Interviewer: The target is Cupin: MAPRSESITGKSFDSPDETRRPFEKGRIDVITVGGLTFYRETLEPGWRWSEHVKPVVGGESCQRFHVKIFLAGRQRIRMDDGTEMEFGPGDVAIMHPGHDAWVVGEEPNVLIELADAVKQQG

The starting nanobody is: EVQLVESGGGLVKPGGSLRLSCAASGFTLDGKDSAWFRQAPGKEREFVSAIYDDDGTEYADSVKGRFTISRDNAKNSLYLQMNSLRAEDTAVYYCAADKHEVGGDFYDYWGQGTLVTVSS

Predicted structure:
């Protein structure tokens, strides 16, 4: 068998394939590496989904599934049923449809989202 | 290459109906979120309706009860049935869709739009 020539590949969010500002108080850096897409979101203090994202994407609350890995700052999430959790650096969150979210404190909130995660059905 | 292509727009009298279609190519709509937006001349683009990966739907208050969003995964197409049309529904209508199963806080793909004019 001939060996594969592939070894290692990588990219940096500091030299992203694309940077978007789809809503106020937010910046999204995008990389695609090894066929997988990743987002780094940088959210300013005062950012709230229901205030800054809802006007752009619609809906009564966020109905999107998220896999978030938090690197800096803090974010609080409230589910439609009133359950709340707060996340900070080193935390991983799985967010099911039906939530609002906001930056907590005076530090920017930085997180990674996995765009290609396969949702698990239970 | 990825495309979203809207069709079905046109001129219709108040109280009439139109059905908009959005054909997706280069990716699949199944398992992802999709939406319709509209932009009237001189106004900001606004949300009309969404259909989510679990087939849940949402509508802007101004269109509830009059518009129905649907998705046909076999045809890789998104639809908007618009009934009881009013002059205020006059706009360019845009189809939008996610590229990935786990969404960011934006839609990746947008069509070029189809014009709906509601006028006597």
């Amino acid at each position: 068998m001939a060996p594969r020539s592939e070894s290692i590949t990588g990219k940096s969010f500091d030299s992203p394939d694309e940077t978007r500002r789809p809503f106020e108080k937010g910046r999204i850096d995008v990389i695609t590496v090894g066929g997988l897409t990743f987002y780094r979101e940088t959210l300013e203090p005062g950012w709230r989904w229901s205030e800054h994202v809802k006007p752009v994407v619609g809906g009564e609350s966020c109905q999107r599934f998220h896999v978030k890995i938090f690197l800096a700052g803090r974010q609080r999430i409230r589910m439609d049923d009133g359950t709340e959790m707060e996340f900070g650096p080193g935390d991983v969150a799985i967010m099911h449809p039906g939530h609002d979210a906001w930056v907590v404190g005076e530090e920017p909130n930085v997180l990674i989202e996995l765009a290609d995660a396969v949702k698990q059905q239970g | 290459e990825v495309q979203l292509v809207e069709s079905g727009g046109g001129l219709v009298k108040p109280g009439g109906s139109l059905r908009l279609s959005c054909a997706a190519s280069g990716f699949t709509l199944d398992g992802k979120d999709s939406a319709w937006f509209r932009q009237a001349p001189g106004k900001e683009r606004e949300f009309v309706s969404a259909i989510y990966d679990d087939d849940g739907t949402e509508y802007a208050d101004s269109v509830k009860g009059r518009f129905t969003i649907s998705r046909d995964n076999a045809k890789n197409s998104l639809y908007l049935q618009m009934n009881s049309l009013r002059a205020e529904d006059t706009a360019v209508y845009y189809c939008a869709a996610d590229k990935h199963e786990v969404g960011g806080d934006f839609y990746d793909y947008w069509g070029q739009g189809t014009l709906v004019t509601v006028s006597s």

Designer: All structures and outcomes here are computed predictions, unconfirmed by experiment.

Interviewer: Is weaker binding predicted with the binder mutations Val102Thr and Tyr107Glu?

Designer: Yes, far weaker binding is predicted. In the parent, the best design so far, these CDR3 residues make largely nonpolar contacts: Val102 with target Phe65, Leu114, Ala115 and Ala117, and Tyr107 with target Val57 and Arg64. Added polarity may suit these surfaces poorly, but no reliable pose emerges, and neither mutation can be blamed alone.

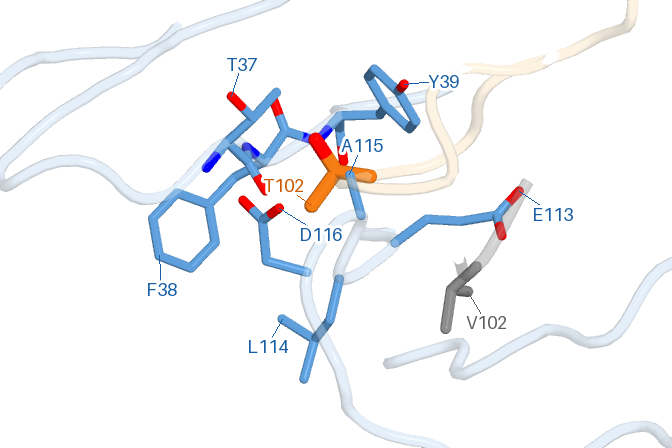
Val102Thr, overlaid on the parent's pose near target Leu114 and Ala115, with the old side chain gray, the new orange and target residues blue. In every panel, a dashed line is a polar contact in that particular model; the text counts only contacts that most of the models share.

Interviewer: Any expected binding benefit from Phe106Thr?

Designer: None, it's a predicted liability. This CDR3 ring rests against target Arg20, Pro22, Ile28 and Tyr39. Threonine is probably too small to cover that patch, though its placement is uncertain.

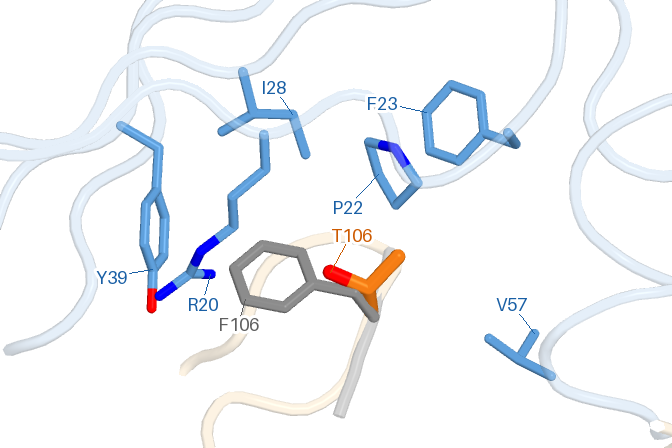
Phe106Thr beside target Arg20, Pro22, Ile28 and Tyr39.

Interviewer: Would you expect Glu58Asn with Gly103Ile to help engagement?

Designer: No, they should hinder it. Glu58, in CDR2, touches target Gly59 and hydrogen-bonds to the target's Glu60 backbone, while CDR3's Gly103 grazes target Arg64 and Phe65. Shorter reach at 58 or crowding at 103 could matter, but there is no dependable pose.

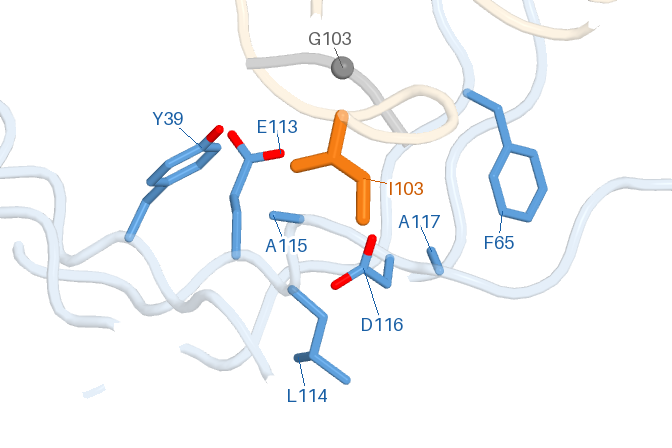
Gly103Ile near target Phe65 and Glu113.

Interviewer: My colleague expects Asp105Val to bind more poorly than the parent. Is that the prediction?

Designer: Yes, the prediction agrees. Asp105, in CDR3, lies against target Phe23 and Val53, close to the target's acidic Glu41 and Glu113. Valine would remove the like-charge repulsion, so these contacts don't explain the loss, and the new pose is unresolved.

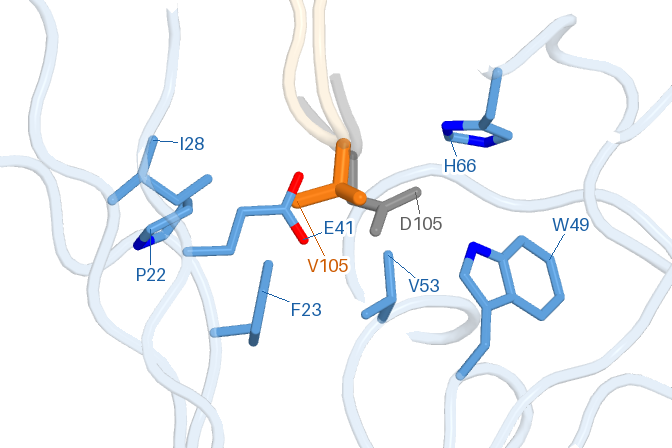
Asp105Val among target Phe23, Glu41 and Val53.

Interviewer: Is Val102Gly predicted to bind more strongly?

Designer: Yes, it appears to, and it becomes the parent. Glycine only brushes the patch valine covered, but its neighbours gain. Binder His100 settles against target Asp116, the Glu101 backbone trades a hydrogen bond with target Lys119 for one with Asp116, and the Gly103 backbone bonds to target Arg64. A more flexible loop may seat its backbone better.

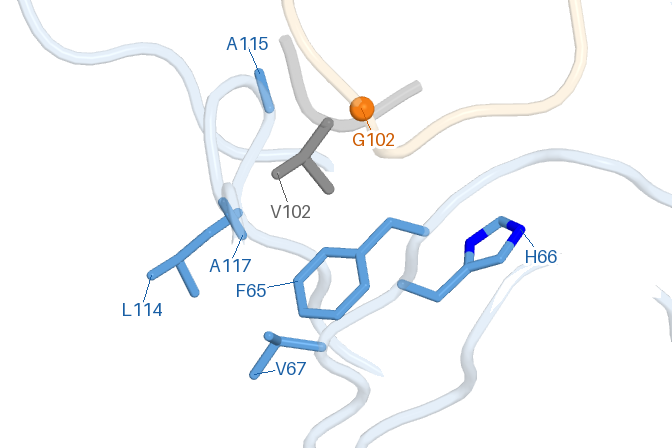
Val102Gly beside target Phe65, Leu114 and Ala115.

Interviewer: Choose one label for Asp33Glu with Glu58Val: beneficial, detrimental or neutral.

Designer: Strongly detrimental, as modelled. Asp33, in CDR1, hardly reaches target Arg64 in this parent, while binder Glu58 bonds to the target's Glu60 backbone. Valine's side chain cannot make that bond, but with paired mutations and no trustworthy pose, the cause stays open.

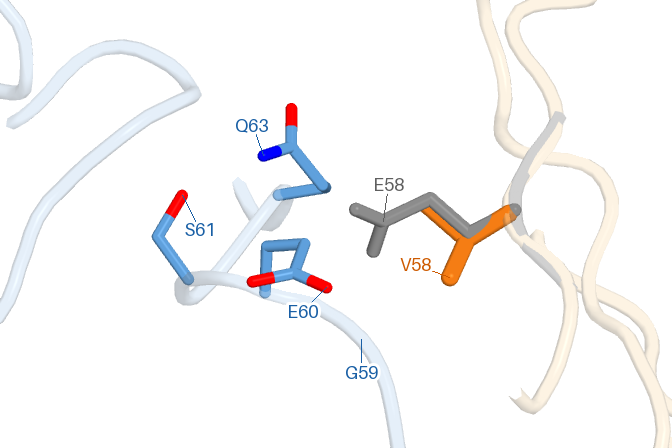
Glu58Val, overlaid on the parent's pose near target Gly59 and Glu60.

Interviewer: Would Phe106Val be expected to bind less well?

Designer: Yes, much weaker binding is predicted. Valine is hydrophobic but probably cannot span the target surface from Arg20 to Tyr39 as the ring does. Its own contacts are uncertain.

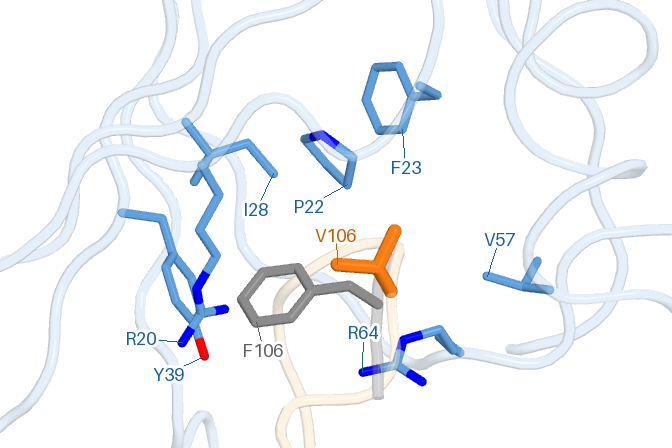
Phe106Val near target Arg20, Ile28 and Tyr39.

Interviewer: Any benefit from Gly103Gln?

Designer: None, it's a large predicted liability. The binder's Gly103 backbone hydrogen-bonds to target Arg64 and the Phe65 backbone. A side chain may obstruct that close approach, although no firm pose confirms this.

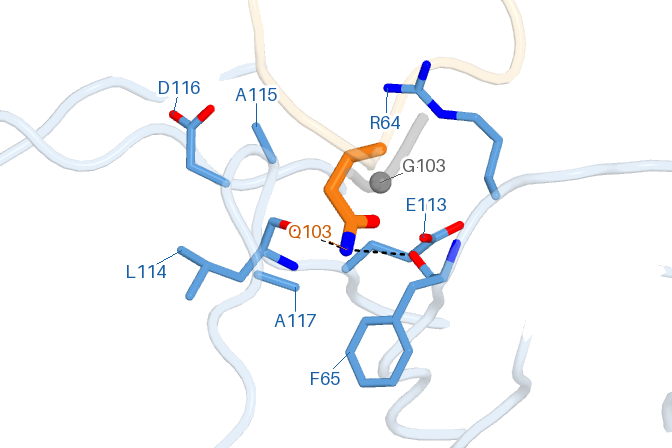
Gly103Gln beside target Arg64 and Phe65.

Interviewer: Would you expect Gly104His with Phe106Tyr to help?

Designer: No, they should hinder engagement severely. Binder Gly104 bonds through its backbone to target Arg64 and Glu113. Histidine adds bulk there, while tyrosine adds a hydroxyl to the ring facing target Pro22 and Ile28. Either could disturb the fit, and the design cannot be placed reliably.

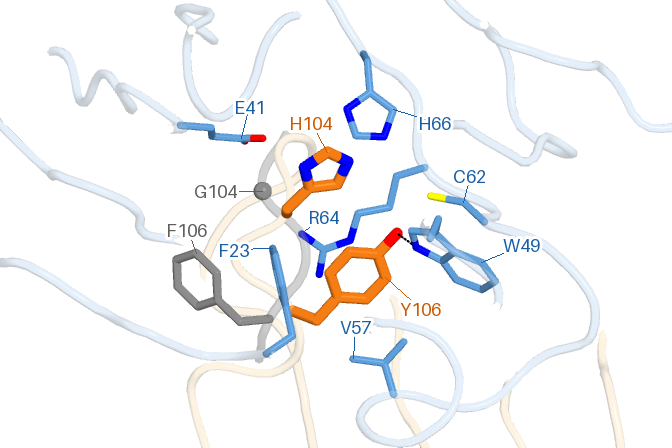
Gly104His and Phe106Tyr with target Phe23, Glu41 and Arg64.

Interviewer: My colleague predicts that His100Tyr with Gly103Ala weakens binding. Your opinion?

Designer: The computed result agrees, by a wide margin. Binder His100 contacts target Thr37 and Ala115 and hydrogen-bonds to Asp116. Tyrosine might lose that bond, and alanine might crowd the loop against target Phe65, but the new arrangement is unclear.

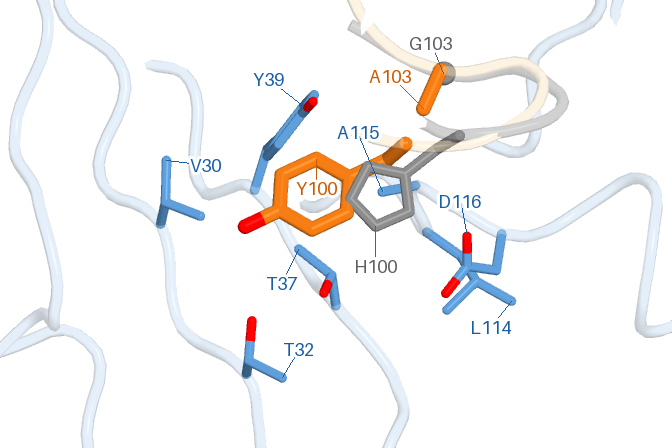
His100Tyr and Gly103Ala near target Thr37, Ala115 and Asp116.

Interviewer: Is Gly56Arg predicted to bind more strongly?

Designer: Yes, it appears stronger, and it joins Val102Gly in the parent. This CDR2 glycine has no lasting target contact, whereas the long arginine hydrogen-bonds to target Gln63. That seemingly outweighs losing binder Gly104's backbone bond to target Arg64.

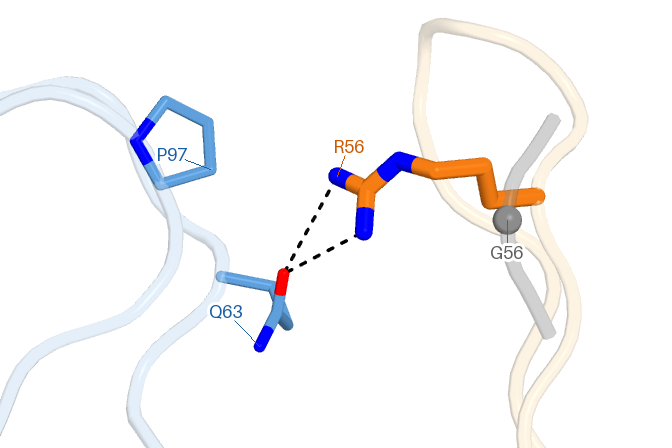
Gly56Arg beside target Gln63 and Pro97.

Interviewer: Is Phe106Pro beneficial, detrimental or neutral?

Designer: Highly detrimental in the prediction. Proline touches only target Val57, giving up the ring's whole patch and the backbone bond to target Arg64. Neighbouring binder Asp105 also loses target Phe23 and a hydrogen bond to Trp49, suggesting a distorted loop.

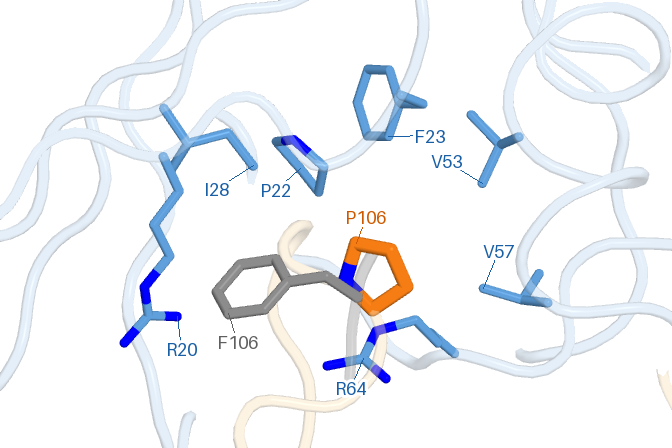
Phe106Pro with target Pro22, Val57 and Arg64.

Interviewer: Is weaker binding predicted for Asp105Ser?

Designer: Yes, weaker binding is predicted. Serine bonds to target Tyr39 and, through its backbone, Arg64, replacing aspartate's contacts with target Phe23, Val53 and Trp49. Binder Gly103 and Gly104 lose backbone bonds too, so aspartate may help position the loop.

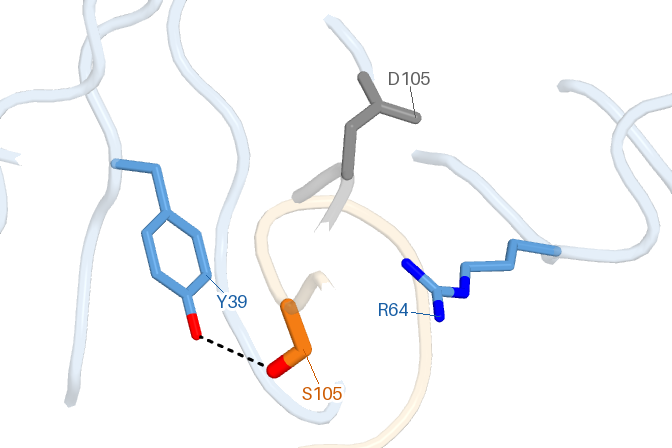
Asp105Ser near target Tyr39 and Arg64, with the parent overlaid on the new pose.

Interviewer: Any expected binding benefit from Asp105Trp?

Designer: None, it's a major computed liability. Tryptophan touches target Phe23, Trp47, Trp49 and His66, among others, and hydrogen-bonds to target Glu41 instead of Trp49. The lost bond may matter, but the contacts don't explain so large a drop.

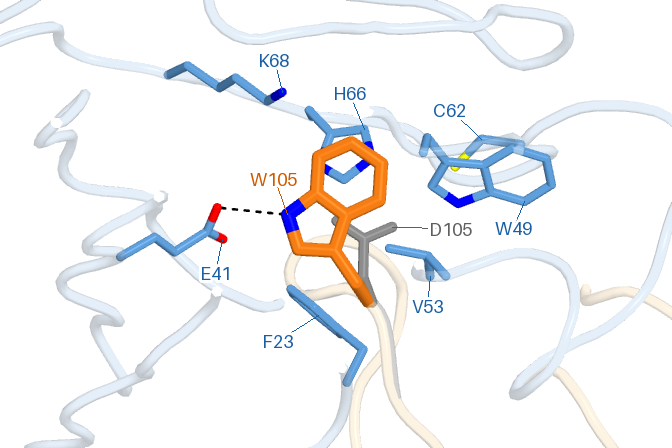
Asp105Trp among target Phe23, Glu41, Trp49 and His66.

Interviewer: Would you expect Phe106Asp to help engagement?

Designer: No, it should hinder it greatly. Aspartate forms a salt bridge with target Arg20 and keeps Pro22, but leaves Ile28 and Tyr39, while binder Asp105 loses its bond to target Trp49. A charge pair apparently cannot replace the ring's packing.

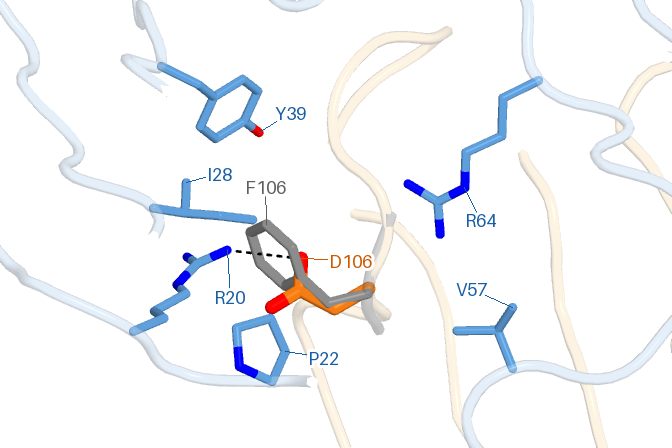
Phe106Asp beside target Arg20, Pro22 and Tyr39.

Interviewer: Is Gly103Phe with Asp105Gln predicted to bind more poorly, as my colleague thinks?

Designer: Yes, far more poorly, as modelled. Phenylalanine meets target Phe65, Ala115 and Ala117 but lacks glycine's backbone bonds. Glutamine touches target Trp47 in place of aspartate's partners. Either loss could be responsible.

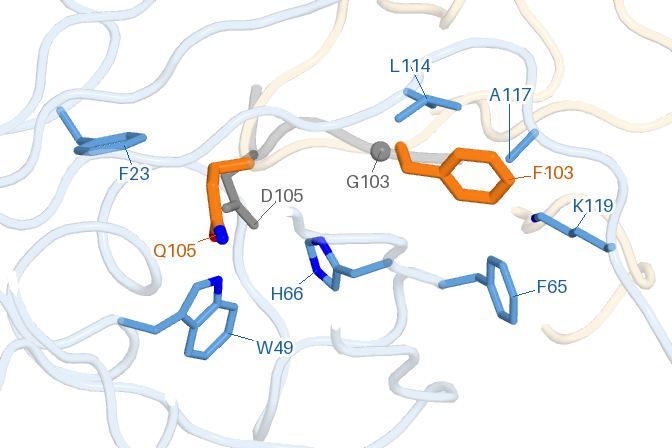
Gly103Phe and Asp105Gln with target Phe23, Trp49 and Phe65.

Interviewer: Is Asp53Tyr with Glu101Pro predicted to bind more strongly?

Designer: Yes, it appears to, and both carry forward. In CDR2, Asp53 only skims target Val118, whereas tyrosine lies against the target's nonpolar Phe65, Pro97 and Val118. In CDR3, proline exchanges Glu101's backbone bonds for packing along target Asp116, Val118 and Lys119, perhaps stiffening the loop. Binder Arg56 also gains target Pro97 and the Gln63 backbone, and binder His100 bonds to target Thr37. Neither mutation can take sole credit.

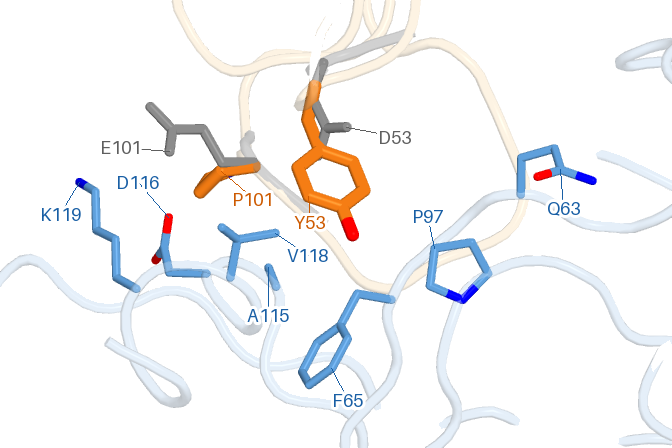
Asp53Tyr and Glu101Pro near target Phe65, Pro97 and Val118.

Interviewer: Which label suits Gly104Ser with Phe106Tyr: beneficial, detrimental or neutral?

Designer: Detrimental, with a large predicted loss. Serine takes over target Ile28 and Tyr39, while the ring leaves them, touching target Pro22 and Val56. Binder Gly103 and Asp105 lose their respective bonds to target Arg64 and Trp49. The loop seems to shift, through either mutation or both.

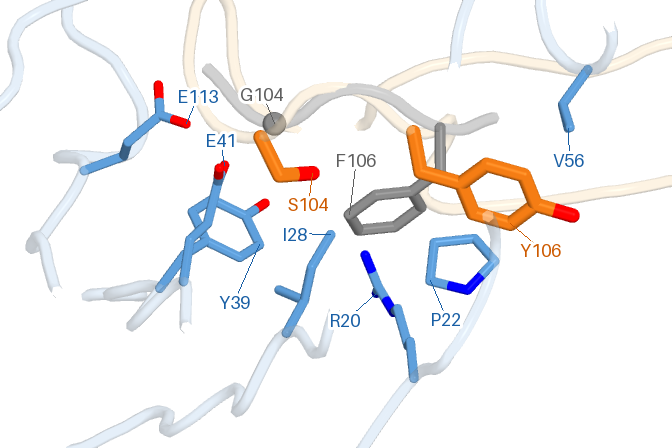
Gly104Ser and Phe106Tyr among target Pro22, Ile28, Tyr39 and Val56.

Interviewer: Which design is best overall?

Designer: The one carrying Asp53Tyr, Gly56Arg, Glu101Pro and Val102Gly. It is predicted to bind far better than the start, with a confidently modelled interface: EVQLVESGGGLVKPGGSLRLSCAASGFTLDGKDSAWFRQAPGKEREFVSAIYYDDRTEYADSVKGRFTISRDNAKNSLYLQMNSLRAEDTAVYYCAADKHPGGGDFYDYWGQGTLVTVSS

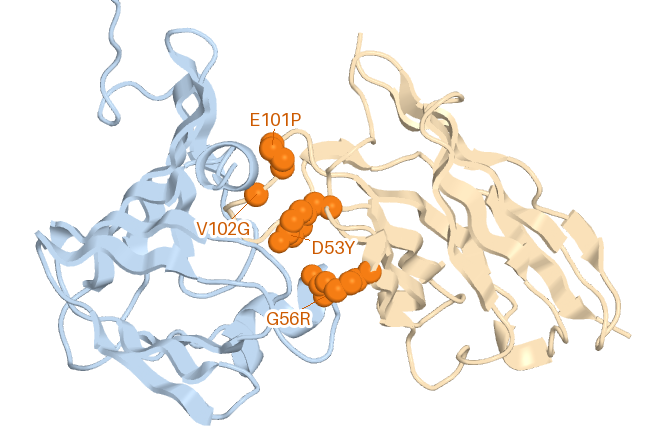
The whole final complex, target pale blue and binder pale orange, with side chains that differ from the start as orange spheres.

Interviewer: What does this target want from a binder?

Designer: The predictions favor a CDR3 with glycines at 102 to 104, whose backbone bonds to target Ala115, Phe65, Arg64 and Glu113. They favor aspartate at 105, bonding to target Trp49 despite nearby acids, and phenylalanine at 106, covering target Arg20, Pro22, Ile28 and Tyr39. Around that core, they favor arginine at 56 reaching target Gln63, and tyrosine at 53 together with proline at 101 for packing.

They disfavor smaller or charged replacements at 106, valine, serine or tryptophan at 105, and side chains at 103 or 104. Binder Glu58, His100 and Tyr107 also look worth keeping, though for those positions, as for 104, the evidence comes only from paired mutations.